Shaping a minibinder against the ribosome maturation factor RimM

The target is RimM from Flavobacteriales, possibly a single domain of it: MHLKDQSYIGKIVKLHGYKGGVSLYMDVSNPSAYAHLKSIFIELDGIFTPFFIKSFKLKNKGFVALHFEGVDTEANAKTLIDKKVYIASSELQVVDETRFLGHELIGYKVLDQQKGALGMLVEVLEQKGNPLFVVDHNGSEILLPVFEGLLISIDAPKKEMLINAPEGLVDLYLK

The starting binder has 69 residues: MSELEEIERKLLKVTENLSEIFDVDSEEAIEFVEEEMEEMEDSGDQSEEAIEQAKKDIAKKVLRIFLQQ

The predicted pose of the binder on its target:
């Protein structure tokens, strides 16, 4: 499984119960949208190892209790603490833009509601205030401010994002 | 309308739209756009390529003005 085919969704933060459960903090806008996942990947020593989900129970504030096949003891579960959790990018759900403002969207095709296909997101420039999306448009760049309302939806299976750019801004970059 | 006048109008419209989005006064950005357009009008290089690059550079700076609060 190639690294670029995975999307970060959170980190295992503590044990849950005595029979191998763990508590995952899901860094996503809607954890309940992932309740039907059959597996996730955990990064262990730089290798993305699949773990098959036996149970998924939504808790409060972005936390999820998970039990995995083959992880049935507290000792085995302890090895997973503090490990980063990923899913196949095709399984990433539509999210609130305030939860997916970072680098996990690099490589997505950017579609504007008014102008259509703009290109590929190649960089996110961190700012003191709002981040900037850098979109590669046929070898040129389009800069888009990230703000509440920019990001409409994400289609992770297609690696596409739909945006509503500020009126007139995209036109400044197109010729 | 001349090409430069049309470009200025588009830049000023975007500036006002960004001002509304970020709830930030547009005066600094408007003054910047007007100054840059005057400089471009006085420039000896008004090729299509130079004008297009200048438009993109101005748009970048306008964004930075609004994003640095």
């Amino acid at each position: 499984m190639h690294l670029k085919d995975q999307s970060y969704i959170g980190k295992i933060v503590k044990l849950h119960g005595y029979k191998g459960g763990v508590s995952l903090y899901m860094d996503v806008s809607n954890p309940s949208a992932y309740a039907h996942l059959k597996s996730i990947f955990i990064e262990l020593d730089g290798i993305f190892t699949p773990f098959f989900i036996k149970s998924f129970k939504l808790k409060n504030k972005g936390f999820v209790a998970l039990h995995f096949e083959g992880v049935d003891t507290e000792a085995n579960a302890k090895t997973l603490i503090d490990k980063k959790v990923y899913i196949a990018s095709s399984e990433l759900q539509v999210v609130d833009e305030t939860r997916f403002l970072g680098h996990e969207l690099i490589g997505y095709k950017v579609l504007d509601q008014q102008k259509g296909a703009l290109g590929m997101l190649v960089e996110v420039l961190e700012q003191k205030g709002n981040p900037l999306f850098v979109v590669d448009h046929n070898g040129s760049e389009i800069l888009l401010p990230v703000f509440e309302g920019l990001l409409i939806s994400i289609d992770a299976p297609k690696k596409e994002m739909l945006i509503n750019a500020p009126e007139g801004l995209v036109d400044l970059y197109l010729k | 309308m001349s090409e430069l006048e049309e470009i200025e109008r588009k830049l000023l419209k975007v500036t006002e739209n960004l001002s509304e989005i970020f709830d930030v006064d547009s005066e600094e950005a408007i003054e910047f756009v007007e100054e840059e357009m005057e400089e471009m009008e006085d420039s000896g290089d008004q090729s299509e390529e130079a004008i297009e690059q200048a438009k993109k550079d101005i748009a970048k700076k306008v964004l930075r003005i609004f994003l640095q609060q």

The site combines strands bearing target L132, L143 and P145, a helix bearing L169, L172 and Y173, and loops bearing N130, F147 and P166. The binder meets it with helices 1 and 3. Below, residues numbered up to 69 are the binder's, and those from 125 upward are the target's. All structures and binding outcomes here are computed, not measured.

Round 1 combines F22→Q, E52→Y and K55→Y. F22, in helix 1, rests on target N130, P145 and F147. In helix 3, E52 lies against K175, and K55 contacts L172 and hydrogen-bonds to its backbone. The mutations are predicted to leave a much poorer binder, and are dropped. No reliable bound structure emerges, so the cause is uncertain, though glutamine seems ill suited to a largely nonpolar patch.

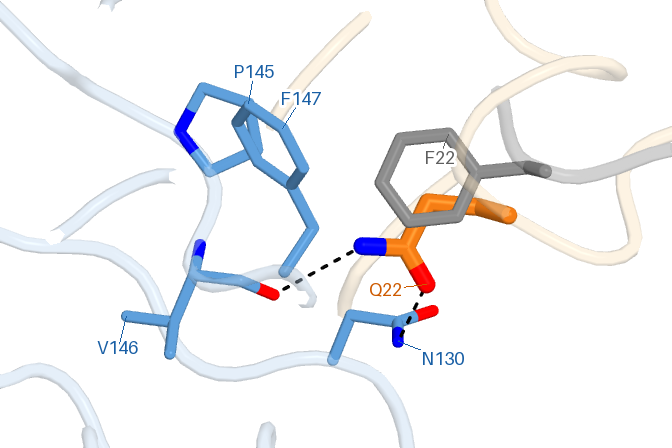
F22→Q beside target N130, P145, V146 and F147, with the old side chain gray, the new one orange and target residues blue. Each close-up shows one of several predicted models, with close polar atoms joined by dashes; the text goes by what most predictions agree on, which may be fewer bonds.

Round 2 makes N17→K and L18→E in helix 1, where N17 hydrogen-bonds to the backbone of target E167 and L18 lies on P166. The model says the pair weakens the interface, and it is set aside. K17 gains a salt bridge to E167, but E18 only grazes P145 and L169, and several nonpolar contacts elsewhere disappear. A charge in this oily patch may cost more than the salt bridge repays.

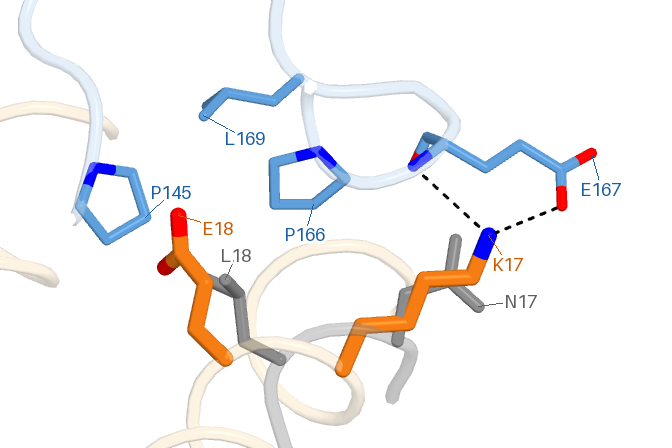
L18→E and N17→K near target P145, P166, E167 and L169.

Round 3 tests L63→W, at a helix 3 leucine nestled against target L143, P145 and L169. The prediction is a far worse binder, so leucine stays. The model cannot place the variant with confidence; tryptophan is probably too large for the space.

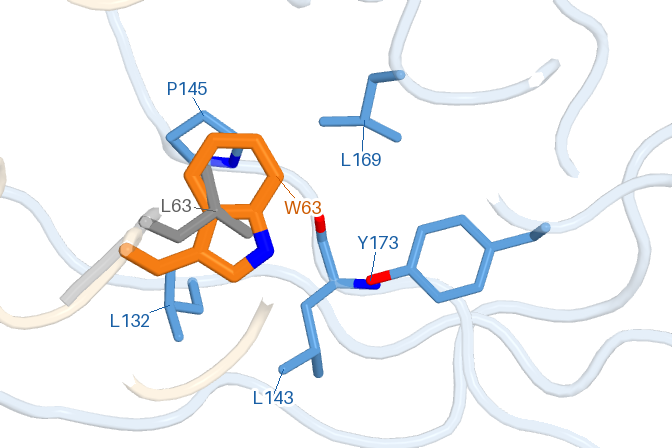
L63→W among target L132, L143, P145, L169 and Y173.

Round 4 makes L4→V in helix 1, where L4 has no lasting target contact. The variant is expected to associate about as readily as the best design so far, and is not adopted. V4 also stays clear of the target, which likely explains the indifference.

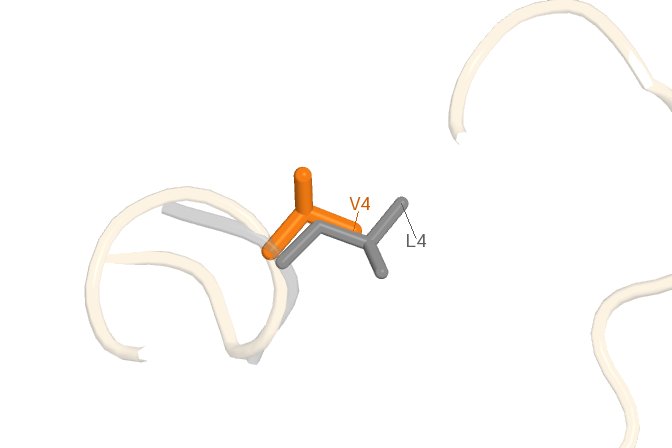
L4→V, with no target residue near enough to draw.

Round 5 pairs E35→R, away from the interface in helix 2, with K56→Q, at a helix 3 lysine lying on target Y173. The predicted result is a better binder, and both mutations are kept. Q56 still rests on Y173 and adds a hydrogen bond to its backbone, a job well suited to an amide. That bond is a plausible cause, although R35, which makes no steady target contact, could contribute indirectly.

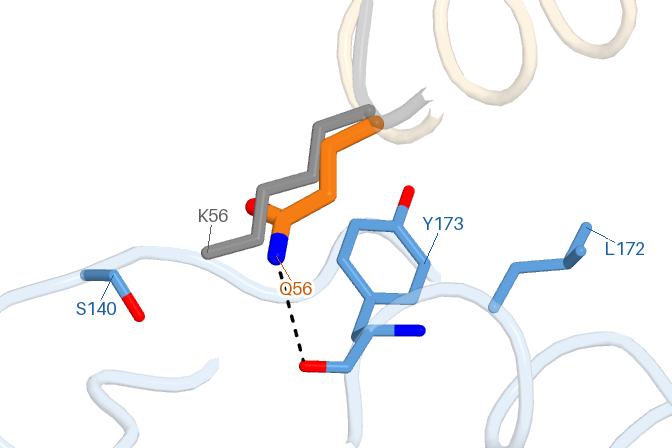
K56→Q beside target S140, L172 and Y173.

Round 6 makes L11→A and V14→I in helix 1. L11 touches target L172, and V14 sits against G168, L169 and L172. According to the model, the interface weakens greatly, and the pair is discarded. I14 retains the valine's partners, while A11 scarcely reaches L172. Lost cover over that leucine may be responsible, or the larger isoleucine may crowd the target helix.

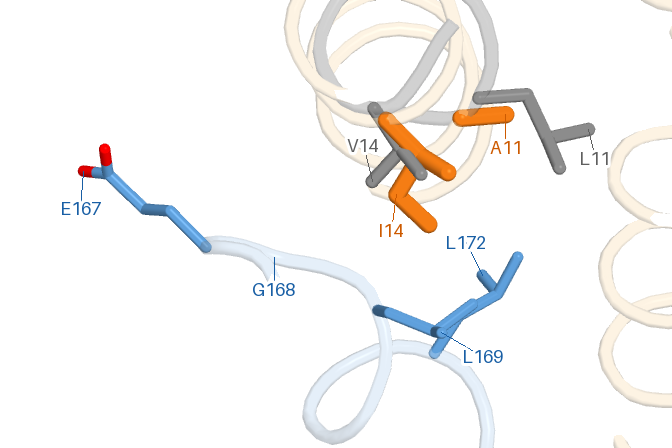
V14→I and L11→A against target E167, G168, L169 and L172.

Round 7 introduces N17→Y and I21→V. N17 bonds to the backbone of target E167, and I21, a turn further along helix 1, contacts F147 and P166. The forecast is much worse binding, and neither is retained. No dependable complex is found. Losing the hydrogen bond, adding a bulky ring or shortening the isoleucine could each matter.

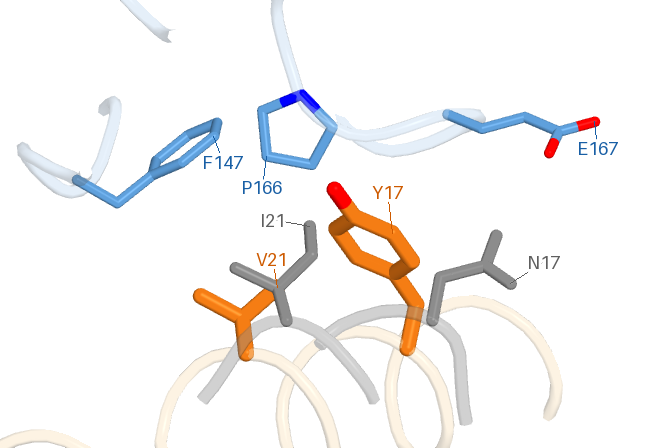
I21→V and N17→Y near target F147, P166 and E167.

Round 8 tests A59→D, at a helix 3 alanine lying against target L172. The variant is predicted to associate far less readily, so alanine remains. The model finds no convincing placement, probably because a carboxylate pressed against leucine loses water without gaining a partner.

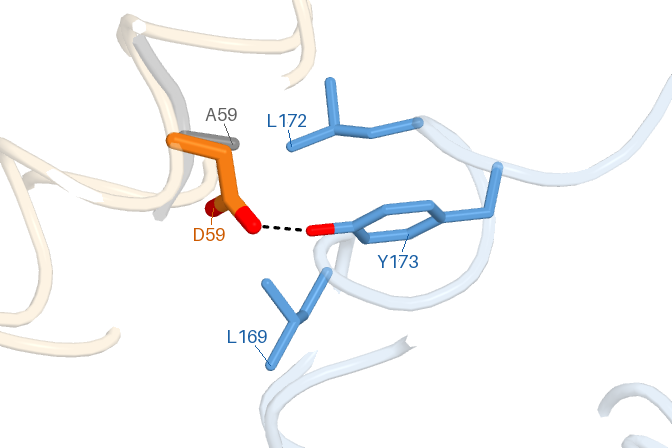
A59→D facing target L169, L172 and Y173.

Round 9 combines F22→H, E52→D and Q69→W. F22 rests on target N130, P145 and F147, E52 touches K175, and the terminal Q69 has no stable contact. Together they are predicted to make a poorer binder, and are dropped. W69 spreads over L125, Q127, N130 and L132 and bonds to the N130 backbone, while D52 still meets K175. However, H22 only brushes P145 and F147, suggesting that the added contacts fail to offset a more polar residue at 22.

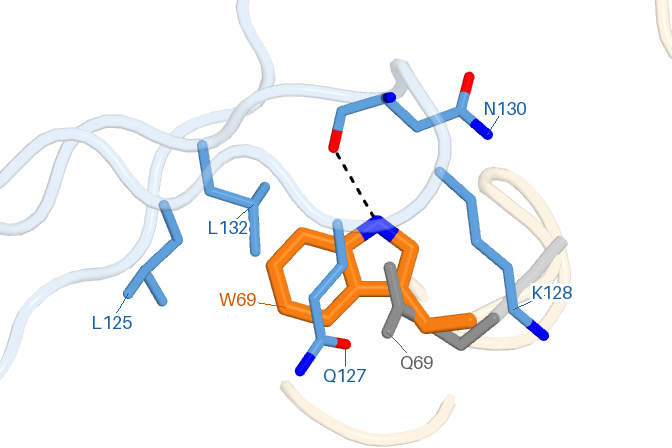
Q69→W beside target L125, Q127, K128, N130 and L132.

Round 10 makes I21→F and Q56→Y. I21 contacts target F147 and P166, and Q56 holds Y173 through packing and a backbone hydrogen bond. The model reports a greatly weakened interface, so the pair is left behind. With no trustworthy bound structure, one can only infer that either ring may fit badly, or that the glutamine's bond is missed.

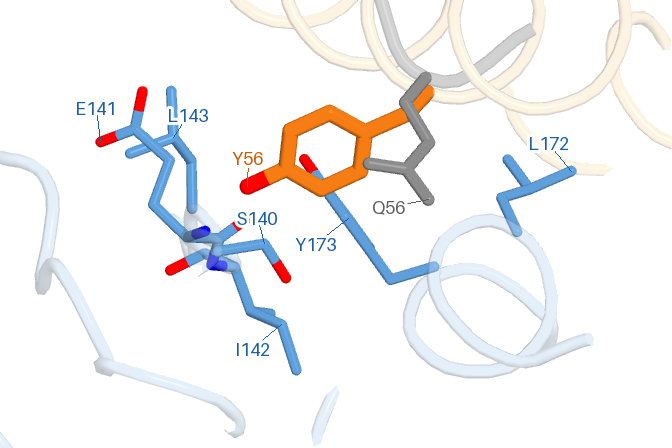
Q56→Y laid onto the earlier design's pose, with target S140, E141, I142, L143, L172 and Y173.

Round 11 tests L67→A near the end of helix 3, where leucine contacts target N130, L132 and P145. The computed outcome is a better binder, which becomes the best design so far. A67 touches Q127 and L132, and its backbone hydrogen-bonds to those of G129 and N130. The smaller side chain apparently lets the helix end approach the target loop closely enough for main chains to pair.

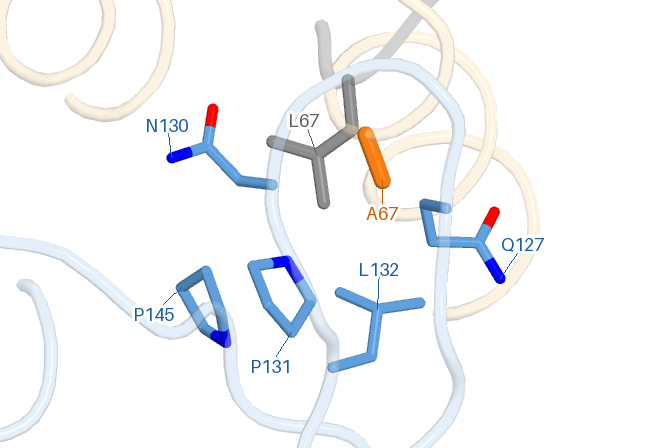
L67→A near target Q127, N130, P131, L132 and P145.

Round 12 makes I21→P, F22→L and A67→G. I21 and F22 cover the target patch around P145, F147 and P166, while A67 holds the G129 loop. The variant is expected to associate much less readily, and is not kept. It has no credible modelled complex. Proline tends to break helices and glycine to loosen them, so a damaged scaffold is a reasonable guess.

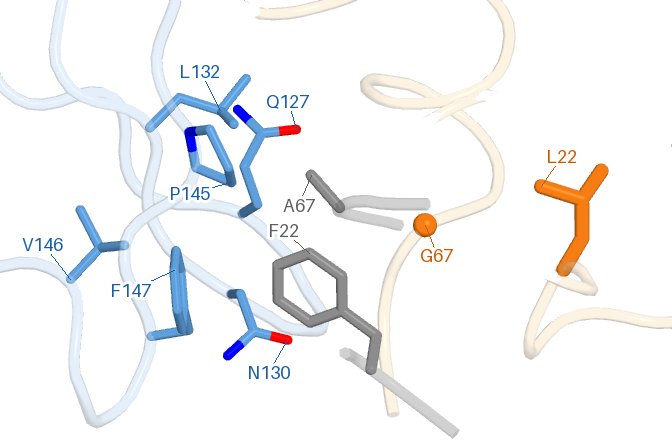
A67→G and F22→L laid onto the earlier design's pose, with target Q127, N130, L132, P145, V146 and F147.

Round 13 combines F22→L, K55→R and L63→A. F22 lies on target N130, P145 and F147, K55 on L172, and L63 on L143, P145 and L169. This set is predicted to give a better binder, and all three are carried forward. L22 keeps N130 and P145, and R55 hydrogen-bonds to the backbones of L172 and L174. A63 only skims L132 and L143, yet binder A59 now reaches Y173 and R64 reaches L143, although N17 loses its bond to E167 and A67 its bond to N130. Helix 3 may be settling closer, but no single mutation can take the credit. F22→L alone is evidently unlikely to explain round 12.

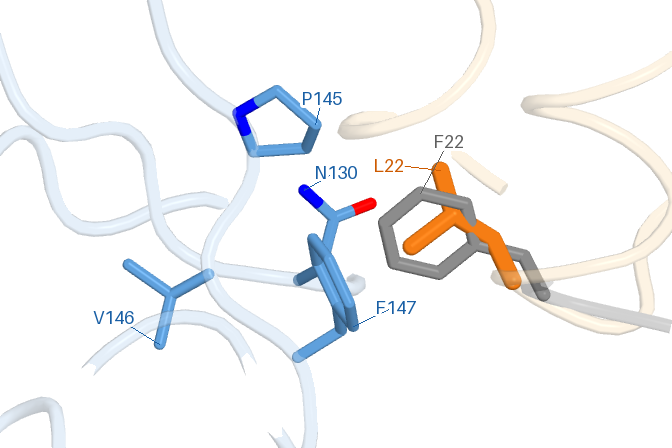
F22→L beside target N130, P145, V146 and F147.

Round 14 tests R64→K, at the helix 3 arginine lying on target L143. The model leaves the interface about as strong as before, and arginine is retained. K64 also rests on L143, presumably because both residues offer a long hydrocarbon stem.

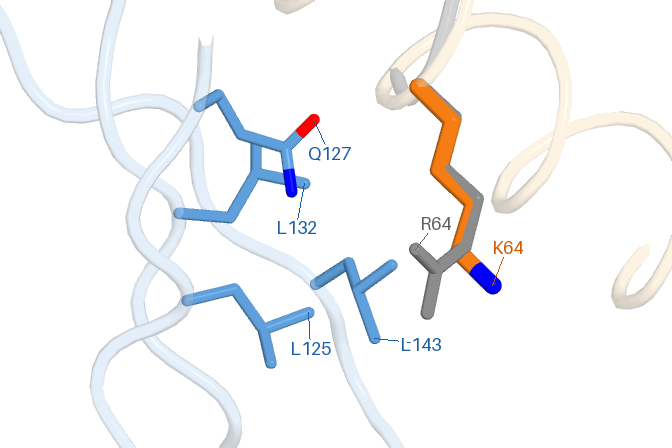
R64→K near target L125, Q127, L132 and L143.

Round 15 makes A63→K, where alanine lightly touches target L132 and L143. The prediction is a far worse binder, so alanine stays. No reliable complex forms in the model; lysine would likely force both length and charge into a confined, nonpolar space.

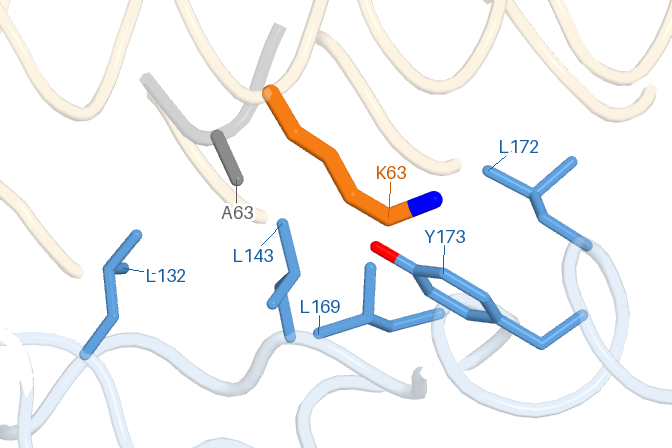
A63→K among target L132, L143, L169, L172 and Y173.

The best design overall comes from round 13 and carries F22→L, E35→R, K55→R, K56→Q, L63→A and L67→A. Its modelled interface is confident, and it is predicted to bind far better than the start.

Its sequence is: MSELEEIERKLLKVTENLSEILDVDSEEAIEFVEREMEEMEDSGDQSEEAIEQARQDIAKKVARIFAQQ

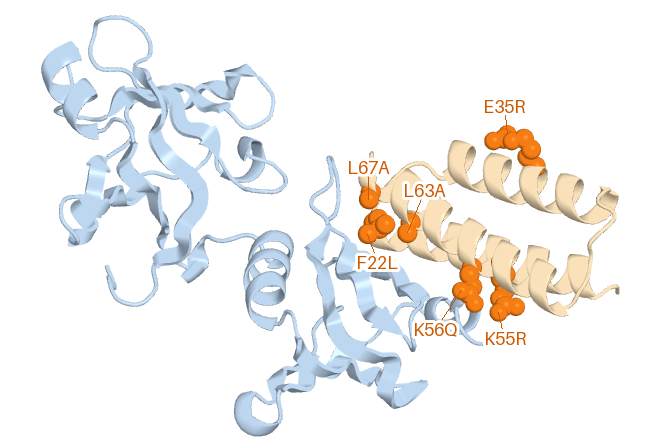
The final complex, with the target pale blue, the binder pale orange and side chains that differ from the start as orange spheres.

For this target, the predictions favor a nonpolar face on helix 1: L11 and V14 against the target helix around L172, and L18, I21 and L22 over P145, F147 and P166. On helix 3 they favor arginine at 55 and glutamine at 56, bonding to the target backbone from L172 to L174, and long side chains at 60 and 64 lying across L143. Alanine suits 59, 63 and 67, where a close approach seems to count for more than bulk. The predictions argue against charge at 59 or 63 and a large ring at 63. Less certainly, since these changes came in combinations, they also disfavor polar residues at 18 or 22, replacing I21, trimming L11 and placing helix-breaking residues in the binding helices.